# Building a nanobody against the WOR-3 NYN domain: a greasy groove with a charged rim

The target is the NYN domain-containing protein from a candidate division WOR-3 bacterium. The site on it poses a mixed problem. Leu10, Phe13, Leu29, Leu32, Ile124, Phe126, Leu127 and Ile130 offer greasy surface, but charged residues crowd around them: Glu14, Lys25, Arg28, Asp35, Glu38, Lys39 and Lys128. A binder has to cover the first group without stranding the second.

The binder is a nanobody that reaches this site with all three of its loops (CDRs). Every structure and every shift in binding described here comes from computation, not from an experiment. Residues are numbered sequentially along each chain.

Target sequence: MYLIDGYNLLYQFEKDLKKEEINEKRERLISLLKDYCEKRKKKGWIFFDVKSIPLALLPQKIQKSEYLKISYTKDADLAIINLLENTKDITKYTVISSDRKICDYAQRRGFKVLNSQKFKNLLIDFLKGISKIE

Starting binder sequence: QVQLVESGGGSVQAGGSLRLSCAASGVTSSIIFLGWFRQAPGKQREFVAAILLLGSGTYYADSVKGRFTITRDNAKNTMYLQMDSLKPEDTAVYYCNARAFVGGTRRGDYWGQGTQVTVSS

A model of the two together, with the target as the first chain:
Amino acid sequence: MYLIDGYNLLYQFEKDLKKEEINEKRERLISLLKDYCEKRKKKGWIFFDVKSIPLALLPQKIQKSEYLKISYTKDADLAIINLLENTKDITKYTVISSDRKICDYAQRRGFKVLNSQKFKNLLIDFLKGISKIE
Amino acid sequence: QVQLVESGGGSVQAGGSLRLSCAASGVTSSIIFLGWFRQAPGKQREFVAAILLLGSGTYYADSVKGRFTITRDNAKNTMYLQMDSLKPEDTAVYYCNARAFVGGTRRGDYWGQGTQVTVSS
Repeated sequence: MYLIDGYNLLYQFEKDLKKEEINEKRERLISLLKDYCEKRKKKGWIFFDVKSIPLALLPQKIQKSEYLKISYTKDADLAIINLLENTKDITKYTVISSDRKICDYAQRRGFKVLNSQKFKNLLIDFLKGISKIE
Repeated sequence: QVQLVESGGGSVQAGGSLRLSCAASGVTSSIIFLGWFRQAPGKQREFVAAILLLGSGTYYADSVKGRFTITRDNAKNTMYLQMDSLKPEDTAVYYCNARAFVGGTRRGDYWGQGTQVTVSS
């Protein structure tokens, strides 16, 4: 299963995302990841930091994707680290982040780590490949 | 749904230039990828260039990098492919492509009719 540092990945696509664009671009990234995870048959769990109280007003539209979980949390780094601490199976998770603290922690524990820029390139290659329409 | 209409194809001598246009209409707000693909006779359709609507990123096949430029006019819902320093191997039918998400996680693939580009030596 991928554990994905949400905004760390999102900002790989645009360094200077305007505040008014963030919600739209986040939803587009989620939609892309749902398609990617479904087509590759790889489960993912993406974590987004929220600066305010978790909002019950977040879109509650039921999106039927058994391949992607989405969590909004006050500290995405801590949420990922806690998941890694709570398992001894180093094959359970692959961490997707370019944050040095998360990556160094995961690597010291023996988990696979994939840099967010490399994962972005996998997503782009997925979008380029029309022969993989399944 | 999304409709795509290409224009700007034609014949040109090697070293020349052409500009392709792709006009998008319908439900365009769910588009995450706008791209150009091409197919030469007897060959598979191949990627040429794209704009990813998660940021401002543009992407090119190695064979066209430095010669082709993809741009977008958001106000007109139109994508352009400027093709410079054209070679005979660029001869193909060029297709505009849009990828959107419809009904949650389902990807919608939309294609234009194609426009012929012919480059003479």

The starting binder is the first template. A design that improves on the template replaces it; otherwise its changes are dropped.

## Leu53Phe, Leu54Phe and Arg107Gly

In the template, binder Leu53 makes backbone hydrogen bonds to target Lys25 and Arg28. Leu54 beside it covers Phe13, Arg28 and Leu29, and Arg107 in CDR3 forms a salt bridge with Asp35.

Within the binder, this trio of changes decreases the predicted affinity for the target, so the template stands. Phe53 keeps the backbone bonds and adds contact with Arg28, while Phe54 spreads onto Lys25 and Leu32. Gly107 has no steady contact. The lost charge pair is a plausible cost, but the three changes cannot be separated.

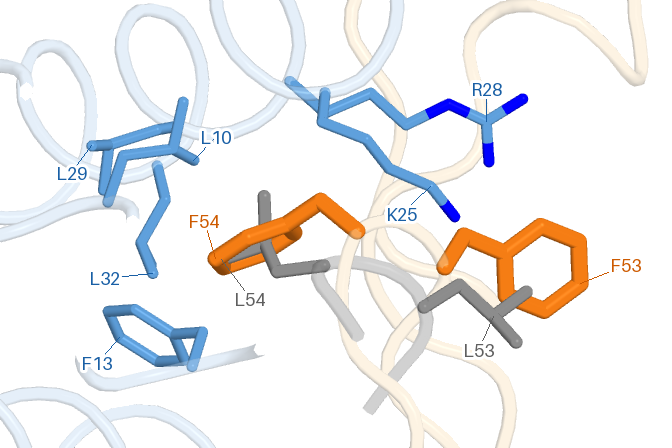
Close-up of Leu53Phe and Leu54Phe, with the old side chains gray, the new ones orange and target residues including Phe13, Lys25, Arg28 and Leu32 blue. Each close-up shows one of several predicted models, with close polar atoms joined by dashes; the text goes by what most predictions agree on, which may be fewer bonds.

## Ile31Val and Leu52Ile

Ile31 in CDR1 only grazes target Arg28. Leu52 in CDR2 rests on Phe13.

Against the template, the Ile31Val and Leu52Ile variant wins on predicted affinity, and both changes are carried forward. Val31 still just grazes Arg28, whereas Ile52 touches Ile124 and Leu127 as well as Phe13. The wider greasy contact at position 52 probably helps, though neither change is tested alone.

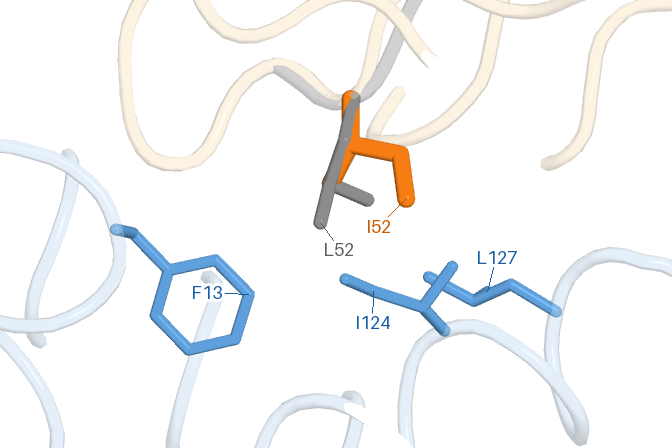
Close-up of Leu52Ile beside target residues Phe13, Ile124 and Leu127.

## Ser30Asn, Ile32Gln and Thr105Gly

Ser30 has no steady target contact. In the new template, Ile32 lies against Arg28, Leu32 and Leu127, and Thr105 lightly touches Lys34 and Asp35.

Binding after these three changes is predicted to be much weaker, and the template stays. The binder shifts on the target. Asn30 grazes Ser31, Gln32 keeps only slight contact with Ser31 and Leu32, and Gly105 gains a backbone hydrogen bond to Glu38. Ser56 loses its hydrogen bonds to Glu14. Swapping a greasy side chain for a polar one at position 32 is a likely part of the cost.

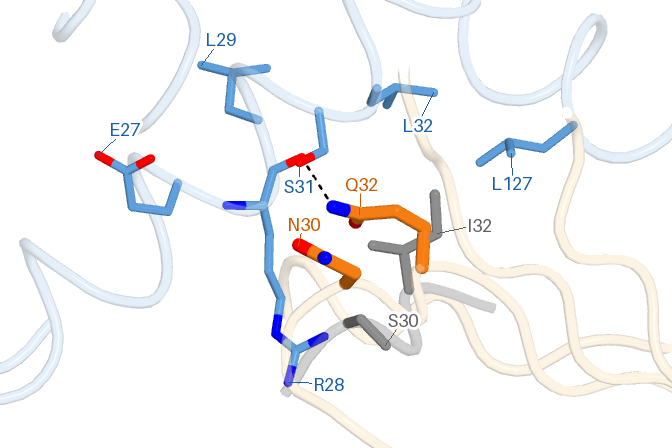
Close-up of Ile32Gln and Ser30Asn near target residues Arg28, Ser31, Leu32 and Leu127.

## Ile32Gln and Thr105Gly

This design leaves Ser30 alone. The same two template residues change: Ile32, set against Arg28, Leu32 and Leu127, and Thr105, with its light touch on Lys34 and Asp35.

Predicted affinity class for Ile32Gln with Thr105Gly: severely compromised. The template is kept. The Gln32 side chain now hydrogen-bonds to the backbone of Arg28, but its contacts with Leu32 and Leu127 are gone. Gly105 grazes Asp35 and Glu38. One new polar bond seems not to repay the lost greasy contact.

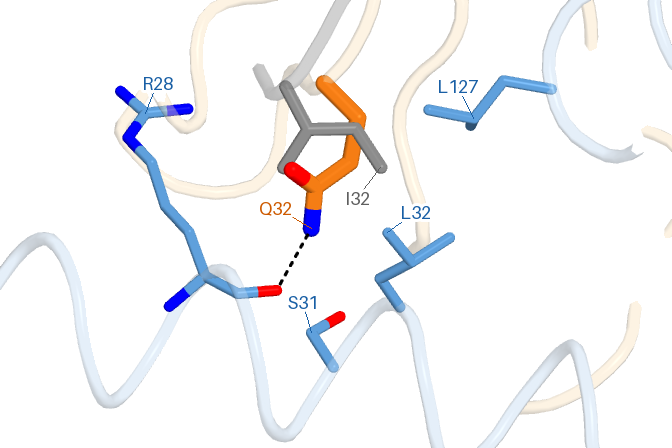
Close-up of Ile32Gln, from the design that also carries Thr105Gly, with target residues Arg28, Ser31, Leu32 and Leu127.

## Ile32Gln

Here the change at position 32 stands alone, again replacing an isoleucine that covers Arg28, Leu32 and Leu127.

After Ile32Gln, the binder is expected to hold on to the target far more loosely than the template does, and the change is dropped. Gln32 again bonds to the backbone of Arg28 and loses both leucines. Phe101 picks up Leu127, but Leu53 loses its backbone bond to Arg28. With nothing else altered, the loss belongs to Ile32Gln in this template, probably because a polar side chain replaces a greasy one.

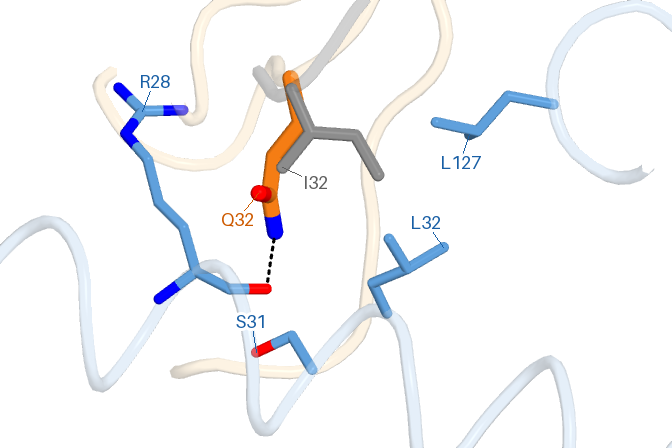
Close-up of the single change Ile32Gln with target residues Arg28, Ser31, Leu32 and Leu127.

## Ile32Gln, Val102Leu and Thr105Gly

Val102 in CDR3 has no steady contact with the target. Ile32 and Thr105 have the template contacts already described.

Within the binder, the three changes sharply decrease the predicted affinity for the target, and none is kept. Leu102 makes no steady contact either, Gln32 repeats its bond to the backbone of Arg28, and Gly105 grazes Glu38 and Lys39. A larger side chain at 102 has nothing evident to press against, so it offers no visible compensation for losing Ile32.

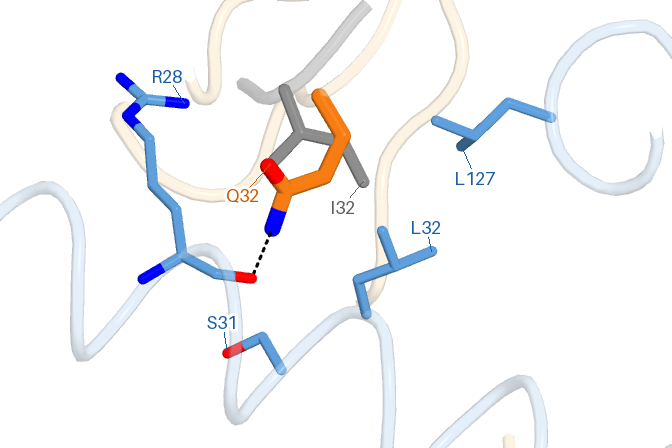
Close-up of Ile32Gln, from the design that also carries Val102Leu and Thr105Gly, with target residues Arg28, Ser31, Leu32 and Leu127.

## Phe33Asn and Asp109Asn

Phe33 in CDR1 rests on target Leu127 and Lys128. Asp109, late in CDR3, has no steady contact.

Against the template, the Phe33Asn and Asp109Asn variant loses on predicted affinity, so the template remains. The binder shifts: Asn33 hydrogen-bonds to Ser131, Asn109 brushes Glu134, and binder Arg45 forms a salt bridge with Glu134. Ile32 and Phe47 lose contacts. The small polar side chain at 33 gives up greasy contact, which may outweigh the new polar bonds.

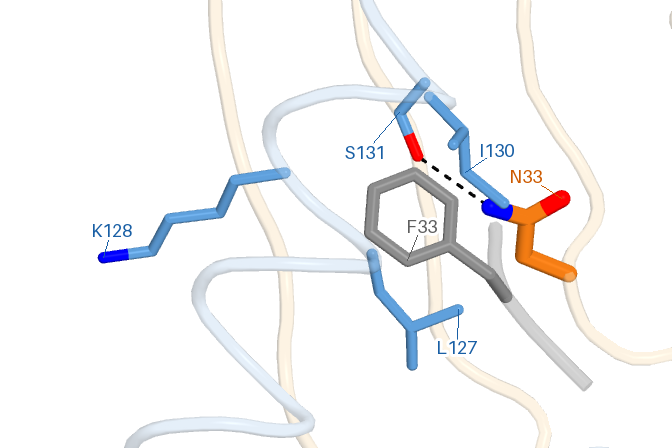
Close-up of Phe33Asn with target residues Leu127, Lys128, Ile130 and Ser131.

## Thr105Gly

Thr105, at the tip of CDR3, touches Lys34 and Asp35 only lightly.

Binding after Thr105Gly is predicted to be about the same, and the template is left as it is. Gly105 grazes Ser31, Lys34 and Asp35. Phe101 gains Leu127, while Ile32 loses it and Arg107 loses its salt bridge with Asp35. Since the threonine side chain does little here, removing it plausibly costs little.

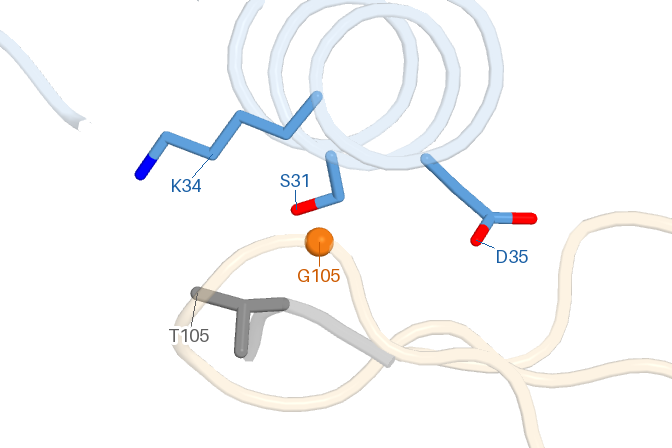
Close-up of Thr105Gly with target residues Ser31, Lys34 and Asp35.

## Phe33Asn

This design changes Phe33 without touching Asp109. The old side chain covers Leu127 and Lys128.

Predicted affinity class for Phe33Asn: badly compromised. The change is dropped. The binder shifts again, and Asn33 only skims Leu127 and Ser131. The loss of a large greasy side chain is the likely reason. The paired design loses less, so Asp109Asn appears to soften the damage in the predictions.

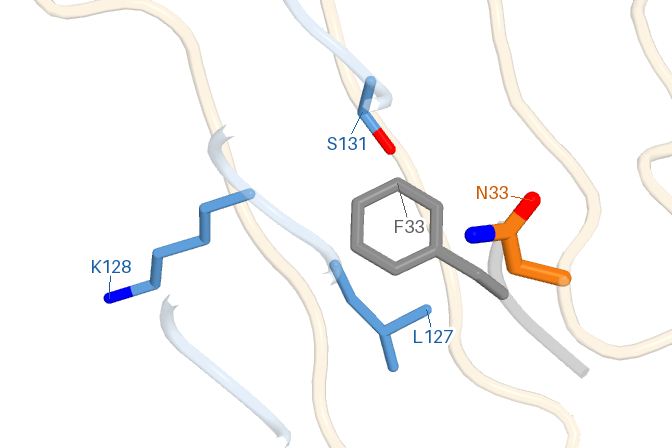
Close-up of Phe33Asn as a single change, with target residues Leu127, Lys128 and Ser131.

## Ser29Tyr, Gly55Met and Thr105Tyr

Ser29 sits against target Glu24 and makes a backbone hydrogen bond to Arg28. Gly55 grazes Phe13, Glu14 and Lys25, and Thr105 lightly touches Lys34 and Asp35.

After these changes, the binder is predicted to hold on to the target far more loosely than the template does, which stays in place. The modelled complex is too uncertain to give new contacts. All three side chains become much larger, so crowding is possible, but the contacts cannot confirm it.

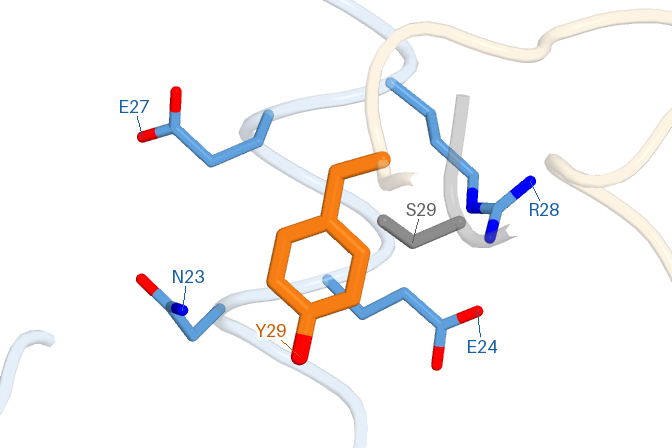
Close-up of Ser29Tyr with target residues Asn23, Glu24, Glu27 and Arg28.

## Ile32Ser, Leu53Phe and Leu54Ser

Ile32 covers Arg28, Leu32 and Leu127. Leu53 holds Lys25 and Arg28 through its backbone, and Leu54 lies on Phe13, Arg28 and Leu29.

Within the binder, this set of changes greatly decreases the predicted affinity for the target, and the template is unchanged. Again, no reliable placement emerges, so the new contacts stay unknown. Two greasy residues become small and polar, a likely handicap on this surface, but the share of each change is unresolved.

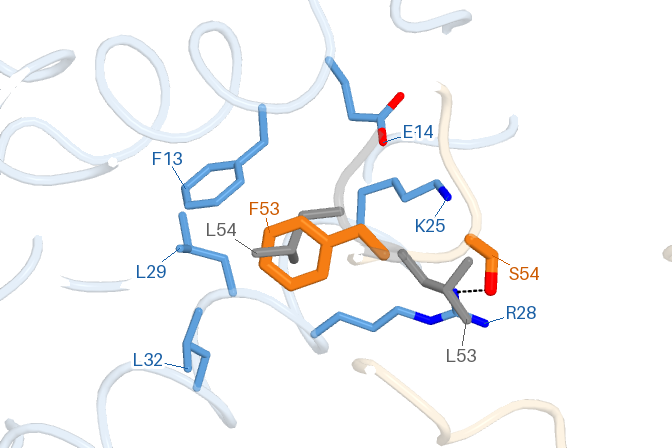
Close-up of Leu53Phe and Leu54Ser with target residues including Phe13, Lys25, Arg28 and Leu29.

## Arg99Lys

In the template, the side chain of Arg99 in CDR3 hydrogen-bonds to the backbone of target Leu127.

Against the template, the Arg99Lys variant ties on predicted affinity, so the arginine stays. Lys99 keeps that bond and also lies along Leu127, while Ile32 and Ile52 each lose a greasy contact. Lysine preserves the positive charge and the bond, which fits the small effect.

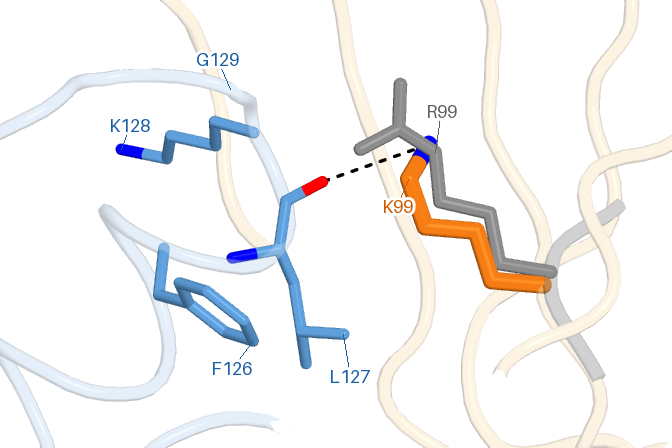
Close-up of Arg99Lys with target residues Phe126, Leu127, Lys128 and Gly129.

## Ile32Gln, Arg99Leu and Thr105Gly

The template still has Ile32 on Arg28, Leu32 and Leu127, Arg99 bonded to the backbone of Leu127, and Thr105 near Lys34 and Asp35.

Binding after this combination is predicted to be stronger, and all three changes join the template. The binder shifts. Gln32 bonds to the backbone of Arg28 and to Ser31 while still covering Leu32 and Leu127. Leu99 sits on Ile130, and Gly105 makes a backbone hydrogen bond to Lys39. Without Arg99Leu, the other two changes lose badly, so the leucine is decisive in their company, perhaps because it suits greasy Ile130.

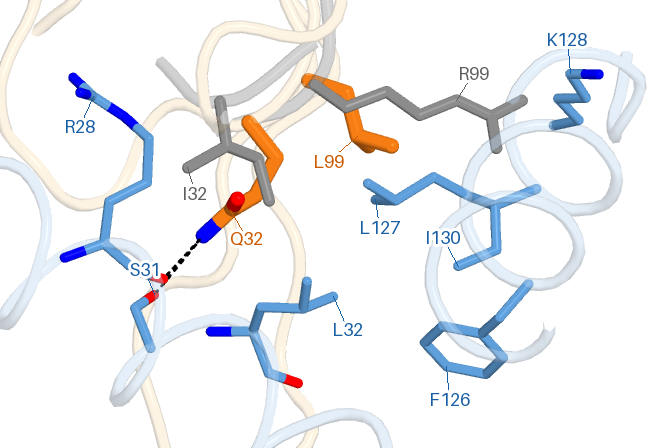
Close-up of Ile32Gln and Arg99Leu with target residues including Arg28, Ser31, Leu127 and Ile130.

## Gly55Arg

In the updated template, Gly55 makes a backbone hydrogen bond to target Glu14.

Predicted affinity class for Gly55Arg: unaltered. The glycine is retained. Arg55 extends over Phe13 and Ile124 but comes close to Lys120, which has the same charge. That repulsion may cancel the benefit of the added contact.

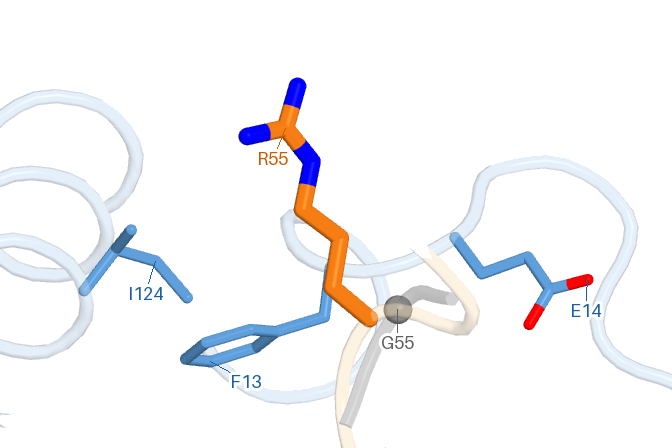
Close-up of Gly55Arg with target residues Phe13, Glu14 and Ile124.

## Phe33Leu

Since the binder shifted, Phe33 rests on Ser131 and no longer on Leu127 or Lys128.

After Phe33Leu, the binder is predicted to hold on to the target more tightly than the template does, and the leucine is carried forward. Leu33 sits on the same Ser131. The contacts therefore do not explain the gain; they show only that a smaller greasy side chain serves here.

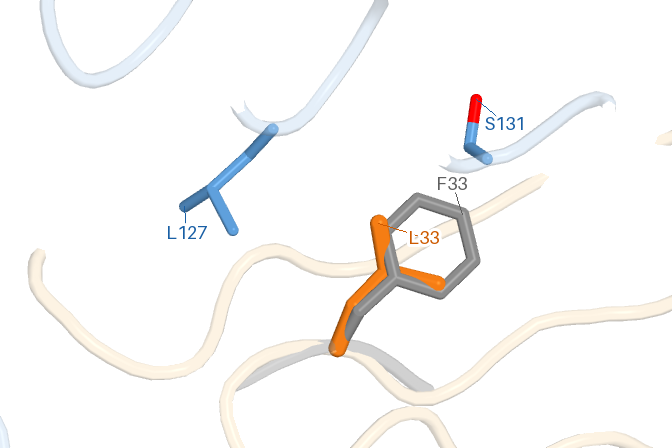
Close-up of Phe33Leu with target residues Leu127 and Ser131.

## Leu54Ser, Gly55Phe and Arg106Glu

Leu54 now covers Phe13, Glu14, Lys25, Arg28 and Leu29. Gly55 has its backbone bond to Glu14, and Arg106 grazes Asp35.

Within the binder, these changes together strongly decrease the predicted affinity for the target, and the template stands. Ser54 keeps only Arg28. Phe55 gains broad contact with Phe13, Leu32, Leu123, Ile124 and Leu127, and Glu106 still grazes Asp35, now with a like charge. Losing Leu54's greasy reach is a likely cost, though the changes are not separated.

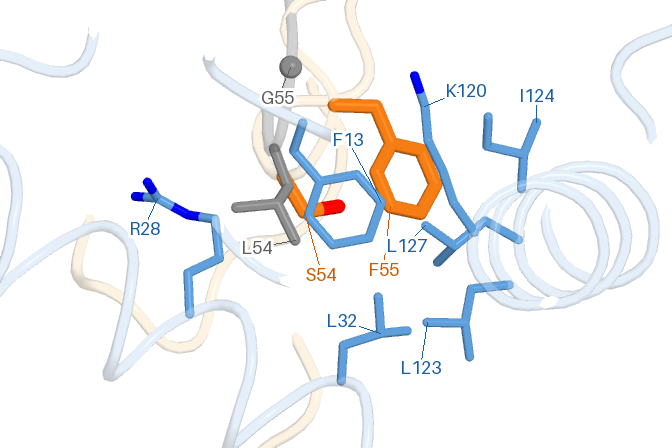
Close-up of Leu54Ser and Gly55Phe with target residues including Phe13, Arg28, Ile124 and Leu127.

## The resulting binder

The best design is the template that includes Phe33Leu. It carries Ile31Val, Ile32Gln, Phe33Leu, Leu52Ile, Arg99Leu and Thr105Gly, and is predicted to bind much more strongly than the starting binder.

Final binder sequence: QVQLVESGGGSVQAGGSLRLSCAASGVTSSVQLLGWFRQAPGKQREFVAAIILLGSGTYYADSVKGRFTITRDNAKNTMYLQMDSLKPEDTAVYYCNALAFVGGGRRGDYWGQGTQVTVSS

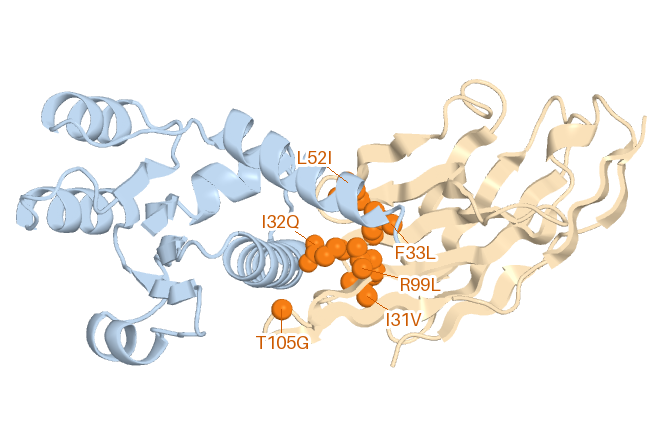
The whole final complex, with the target pale blue, the binder pale orange and the side chains that differ from the start shown as orange spheres.

## What this target wants from a binder

The predictions favor greasy side chains at the core of the interface. Leu54 spans Phe13 to Leu29, and every design that replaces it loses, though always alongside other changes. Ile52 faces Leu127, Leu99 meets Ile130, and Phe101 reaches Leu32, Phe126 and Leu127. Position 33 favors leucine; asparagine there loses both times.

Position 32 depends on its surroundings. Glutamine loses whenever Arg99 remains, yet works with Leu99 and Gly105, where it bonds to Ser31 and the backbone of Arg28 without leaving the leucines.

At the rim, backbone hydrogen bonds answer the charges: Leu53 to Lys25, Gly55 to Glu14 and Gly105 to Lys39. Arg107 pairs with Asp35, but its importance is unsettled, since Thr105Gly loses that salt bridge at no predicted cost. Small residues suffice at 55 and 105, and the larger ones tried there bring no predicted gain.

The predictions advise against trading greasy contact for a lone polar bond, placing positive charge near Lys120, or judging a side chain apart from its neighbors.